# Binding a mixed aromatic and polar surface on a DUF4304 protein

This site asks a binder to cover exposed aromatic rings while also accommodating the charged and amide side chains beside them, which are costly to bury without partners. The target is a DUF4304 domain-containing protein from Bacteroidota, and the binder is a 63-residue minibinder that meets it with two helices. All structures here are predicted, and the binding outcomes are computed from them rather than measured.

Target sequence: MTTAKDIQTDFIKTYLKPTLKEHGFKTSGQTWWKSKGDFFLVINLQNSQWNSKEELSFCLNIGVALTEKLADKEKKKATYVDLATQVREDAYLTEERQQIKKSQGGWLGYKITDKTNLSEFITDFKIDLEDNILKILNSFETLHDCITFYQKFGFWGDNLKRQIEDCGLKTN

Starting binder: MTPQEAQEVEQGSNLFKLGVKLWKAGRIKRAKALFRNVLAWLETYDYDVPNREKTKAYIKKRL

Each mutant is built on and compared with the parent, meaning the best design so far.

## Along the two binder helices

The first mutation, p.Gln4Val, replaces a helix 1 glutamine that only grazes target Phe153. With this change, the binder is predicted to bind about as strongly, so the parent stays. The valine makes no steady contact, and small gains and losses on helix 2 may offset each other.

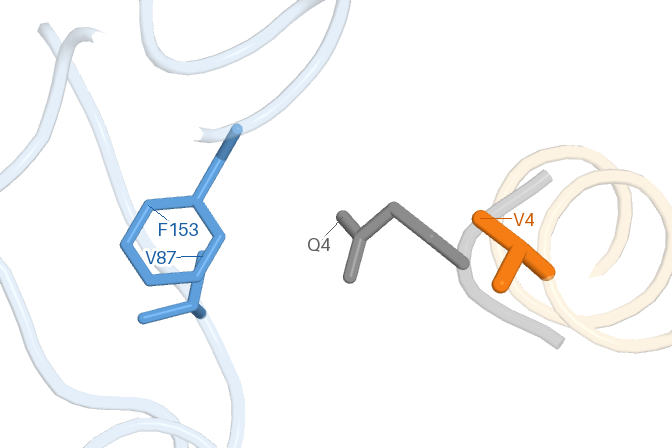
Binder p.Gln4Val with target Val87 and Phe153, showing the old side chain in gray, the new one in orange and target residues in blue. In every panel, a dashed line is a polar contact in that particular model; the discussion ignores those that don't recur across predictions.

On helix 2, p.Asn37Leu removes hydrogen bonds to target Asn159, Arg162 and Gln163. Once it is introduced, the modelled interaction persists essentially unaltered, and the mutation is set aside. Leucine rests against target Phe155 and Trp156, so nonpolar packing by a similarly sized residue plausibly compensates for the lost bonds.

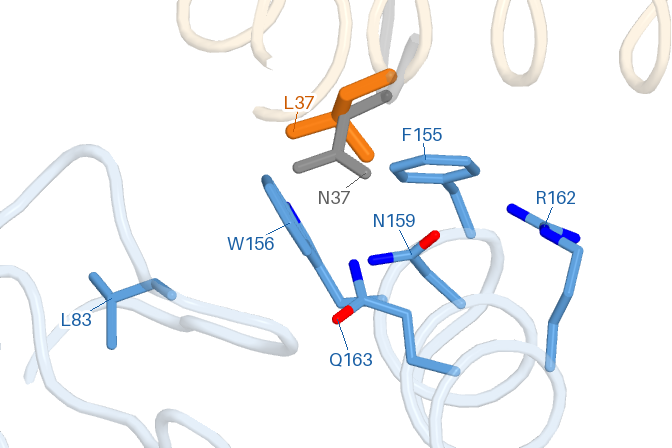
Binder p.Asn37Leu with target Phe155, Trp156, Asn159, Arg162 and Gln163.

In p.Gln11Met, the outgoing glutamine both hydrogen-bonds to target Trp156 and lies against it. The mutation neither helps nor hurts predicted binding and is not kept. Methionine settles against target Gln86 instead, apparently an even trade.

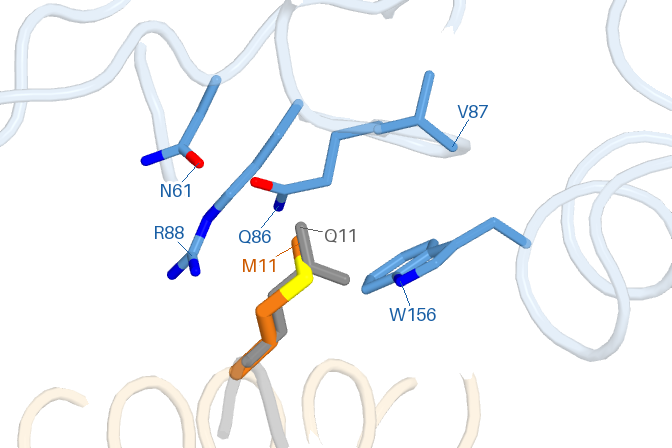
Binder p.Gln11Met with target Gln86 and Trp156.

The pair p.Glu8Ile + p.Tyr45Leu changes a glutamate that skims target Gly154, Phe155 and Trp156, along with a loop tyrosine. That tyrosine leans on target Phe155 and hydrogen-bonds to target Asp158 and the Gly154 and Phe155 backbone. Carrying both, the modelled complex appears less stable than the parent. No reliable binding geometry emerges, and the effects of the two mutations cannot be separated.

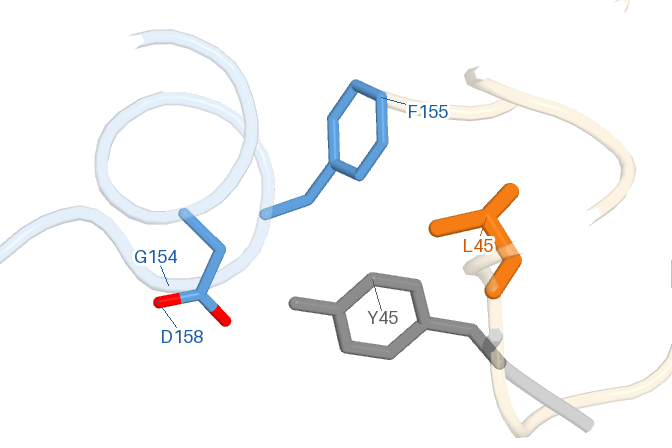
Binder p.Tyr45Leu with target Gly154, Phe155 and Asp158.

With p.Asn37His, an imidazole replaces the amide bonded to target Asn159, Arg162 and Gln163. Edited this way, the binder is expected to bind less strongly. Its placement is uncertain, but since leucine is tolerated here, the ring's shape is a likelier problem than lost hydrogen bonds alone.

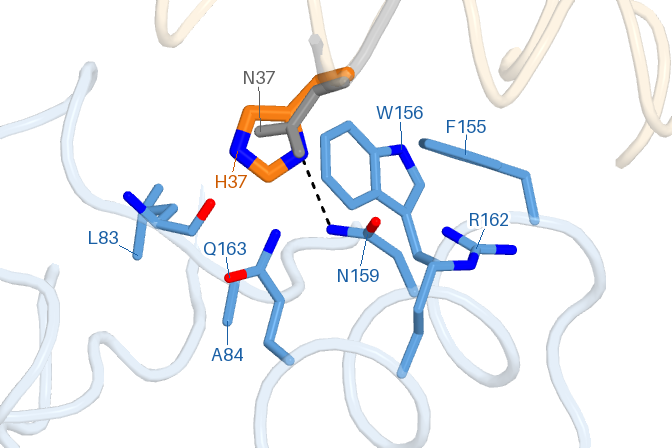
Binder p.Asn37His with target Asn159, Arg162 and Gln163.

Next, p.Glu8Phe + p.Leu22Ile alters two marginal contacts, the glutamate near target Gly154 to Trp156 and the leucine near target Val81. Once both are introduced, the predicted interaction weakens. The complex is too uncertain to show why, or which mutation is responsible.

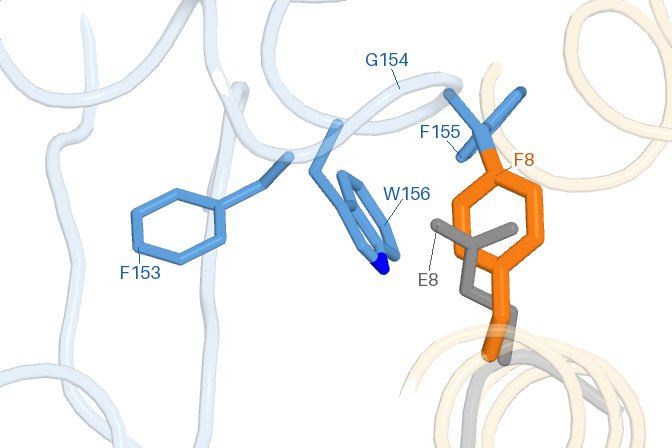
Binder p.Glu8Phe with target Phe153, Gly154, Phe155 and Trp156.

## The contact face of helix 2

The mutation p.Leu34Glu puts a carboxylate where leucine sits against target Val81. It hurts predicted binding severely. There is no dependable docked structure, but a likely reason is that glutamate would have to shed water beside a valine that offers it no polar partner.

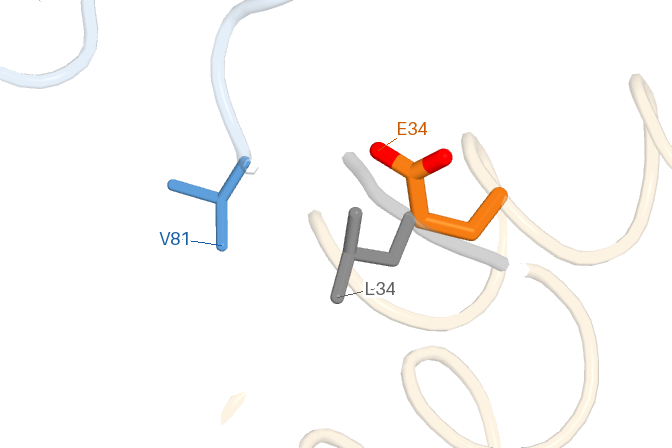
Binder p.Leu34Glu with target Val81.

Further along, p.Ala40Leu enlarges a residue that just reaches target Phe155 and Arg162. With leucine there, the computed complex appears less stable than the parent. The new contacts cannot be assigned, though crowding is plausible, since a lightly touching alanine need not have free space around it.

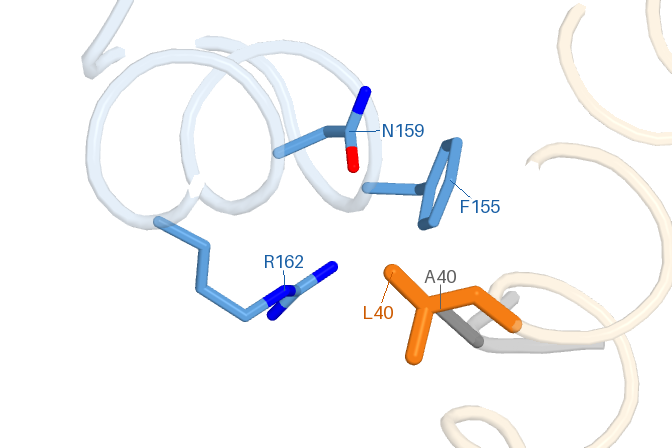
Binder p.Ala40Leu with target Phe155, Asn159 and Arg162.

In p.Asn37Trp, an indole takes the place of the amide that links target Asn159, Arg162 and Gln163. This binder is predicted to bind less strongly. As with histidine, no trustworthy arrangement results, suggesting that the position accommodates rigid rings poorly.

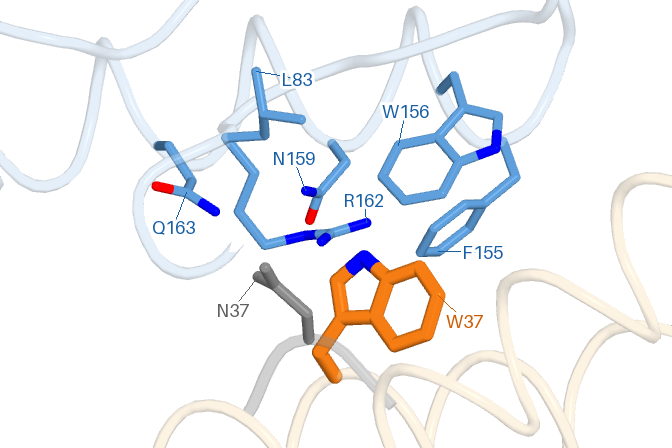
Binder p.Asn37Trp with target Phe155, Trp156, Asn159, Arg162 and Gln163.

The mutation p.Arg36Asp reverses the charge of a residue that brushes target Arg162. Once it is introduced, the predicted interaction strengthens greatly, and this mutant becomes the parent. Aspartate forms a salt bridge with that arginine, probably turning repulsion into attraction.

Nearby, binder Arg30 gains a hydrogen bond to target Thr79, binder Asn37 gains one to the target Leu83 backbone, and binder Ala40 closes against target Arg162. Packing is lost between binder Gln11 and target Trp156, and between binder Arg30 and target Ala71.

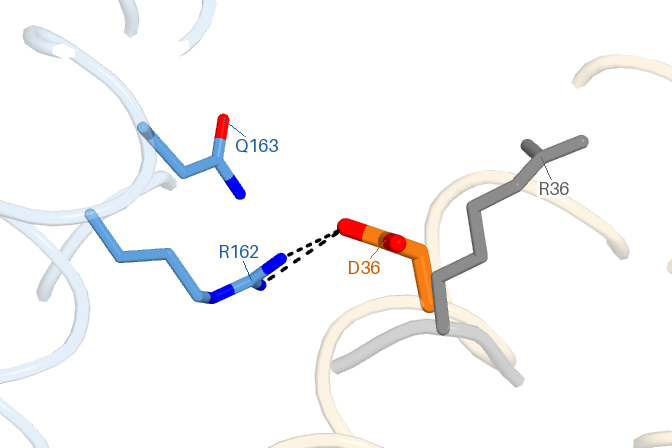
Binder p.Arg36Asp with target Arg162 and Gln163.

## Around target Phe155, Tyr80 and Arg162

With p.Trp41Leu, a smaller hydrophobe replaces the tryptophan lying on target Phe155. This helps predicted binding and is carried forward. Leucine keeps the same partner, while binder Arg30 picks up a salt bridge to target Asp72. The smaller side chain may let helix 2 seat more comfortably while still covering the ring.

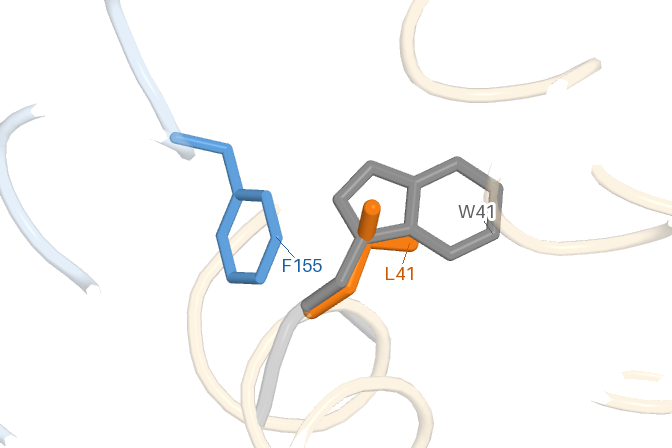
Binder p.Trp41Leu with target Phe155.

The pair p.Leu15Asn + p.Tyr45Thr replaces a leucine touching target Tyr80 and Trp156, and the tyrosine that engages target Gly154, Phe155 and Asp158. Carrying both, the modelled complex appears more stable than the parent and takes its place. Asparagine packs against target Tyr80 and hydrogen-bonds to it, while threonine makes no lasting contact.

Binder Gln4 now engages target Phe153 through packing and a backbone hydrogen bond, binder Ala33 meets target Val81, and the bridge to target Asp72 disappears. An amide may suit the partly polar target tyrosine, but neither mutation can be credited alone.

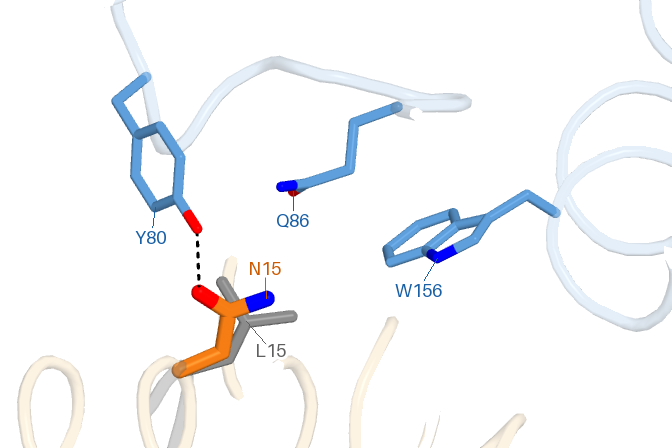
Binder p.Leu15Asn with target Tyr80, Gln86 and Trp156.

In p.Asp36Asn + p.Asn37Ala, the outgoing aspartate pairs with target Arg162, though it also lies near the like-charged target Asp166. The outgoing asparagine bonds to target Asn159, Arg162, Gln163 and the Leu83 backbone. Together the mutations hurt computed binding badly. Binder Asn36 has no stable partner, binder Ala37 scarcely reaches target Phe155, and binder Ala40 loses target Arg162. Dismantling this polar network probably explains the drop, although each mutation's share is unknown.

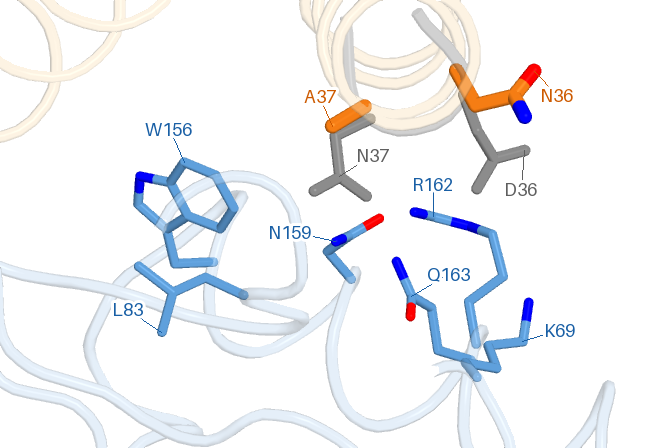
Binder p.Asp36Asn + p.Asn37Ala with target Leu83, Asn159, Arg162 and Gln163.

## The N-terminal end of helix 1

The pair p.Gln4Met + p.Glu8Thr changes residues that, in this parent, touch target Phe153 and Phe155 respectively and hydrogen-bond to their backbones. Once both are introduced, the predicted interaction remains about the same, and the parent is retained. The replacements keep the packing without the hydrogen bonds, and binder Thr45 now meets target Phe155, perhaps making up the difference.

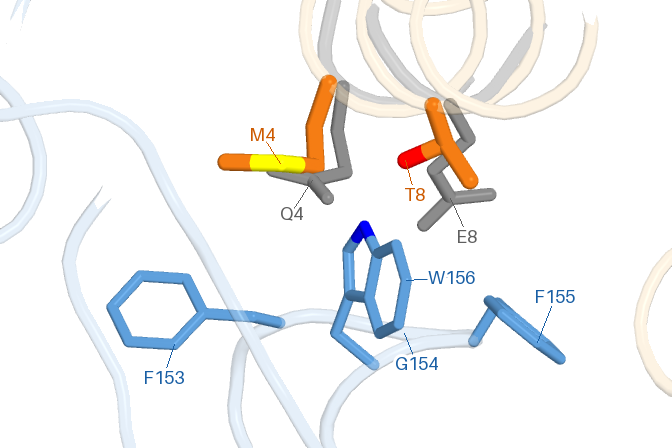
Binder p.Gln4Met + p.Glu8Thr with target Phe153 and Phe155.

On its own, p.Glu8Val swaps that same glutamate on target Phe155 for a small hydrophobe. It neither helps nor hurts modelled binding and is not adopted. Valine and binder Thr45 both contact the phenylalanine, while binder Gln4 loses its bond to target Phe153 and binder Gln11 its packing with target Trp156. The glutamate's hydrogen bond therefore looks dispensable.

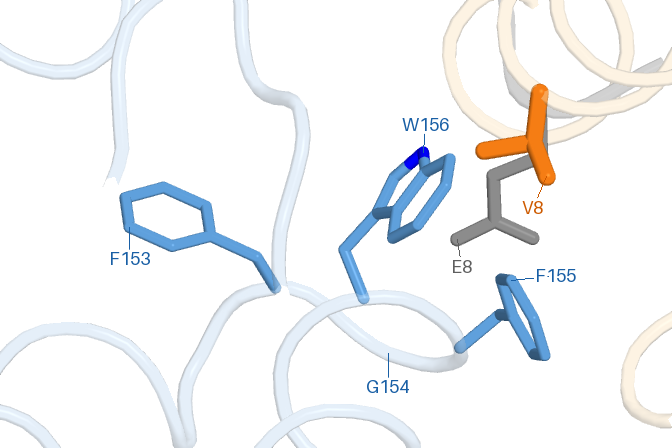
Binder p.Glu8Val with target Phe153, Phe155 and Trp156.

Spanning both helices, p.Gln7Trp + p.Asp36Gln replaces a glutamine resting on target Arg88 and the aspartate paired with target Arg162. With these, the predicted complex appears far less stable than the parent. Tryptophan spreads over target Val87, Arg88 and Trp156, while the new glutamine merely brushes target Lys69.

Binder Glu10 loses its salt bridge to target Arg88, binder Asn37 its bond to target Arg162, and binder Gln4 its packing with target Phe153. Losing both salt bridges probably outweighs the added contacts, though neither mutation is tested alone.

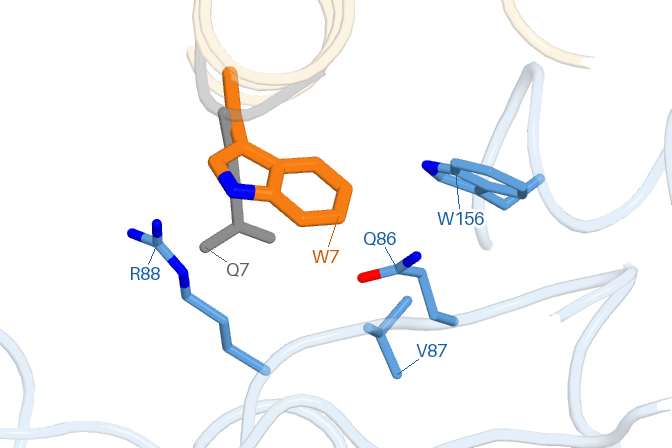
Binder p.Gln7Trp with target Val87, Arg88 and Trp156.

The mutation p.Glu8Arg reverses the charge of the residue that touches target Phe155 and bonds to its backbone. So edited, the binder is expected to bind less strongly. Arginine lies along target Phe155 and Trp156 without that bond, and binder Gln4 loses both its packing and its hydrogen bond at target Phe153. Since threonine and valine are tolerated, arginine's length or positive charge is the likelier cause.

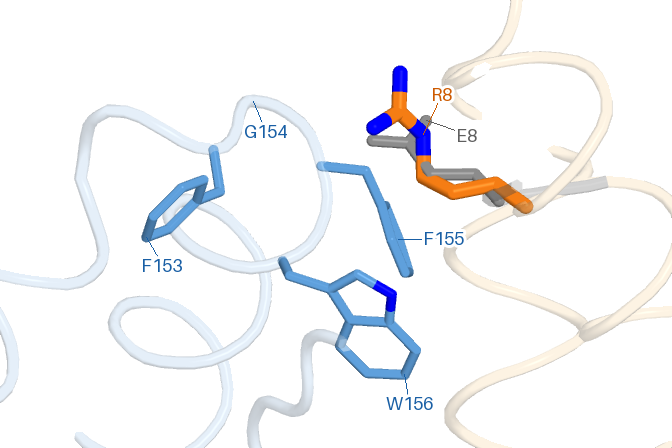
Binder p.Glu8Arg with target Phe153, Phe155 and Trp156.

## The whole interface

The best design overall is p.Leu15Asn + p.Arg36Asp + p.Trp41Leu + p.Tyr45Thr. Its interface is confidently modelled, and its predicted binding is far better than that of the starting binder.

Its sequence: MTPQEAQEVEQGSNNFKLGVKLWKAGRIKRAKALFDNVLALLETTDYDVPNREKTKAYIKKRL

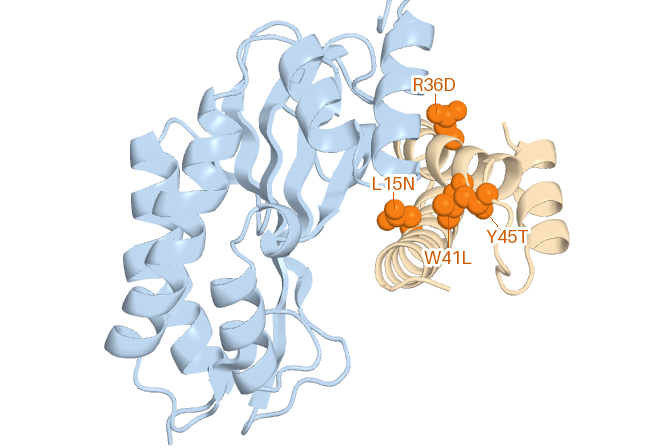
The whole final complex, with the target pale blue, the binder pale orange and side chains that differ from the start as orange spheres.

Above all, the predictions favor a negative charge at binder position 36, where aspartate faces target Arg162. Beside it, binder Asn37 supplies a hydrogen-bond network. Leucine is tolerated there in the starting design, but histidine and tryptophan are not. Around this polar center, the models prefer binder Leu34 against target Tyr80 and Val81, a small residue at binder position 40, and leucine over tryptophan at binder position 41, against target Phe155.

On helix 1, the favored design puts binder Asn15 and Leu18 on target Tyr80, binder Gln11 on target Trp156, and binder Gln7 and Glu10 on target Arg88. Binder positions 4 and 8 accept some modest replacements. In the binder, the predictions argue against arginine at position 8, a carboxylate at 34, extra bulk at 37 or 40, and combinations that give up the salt bridge at 36.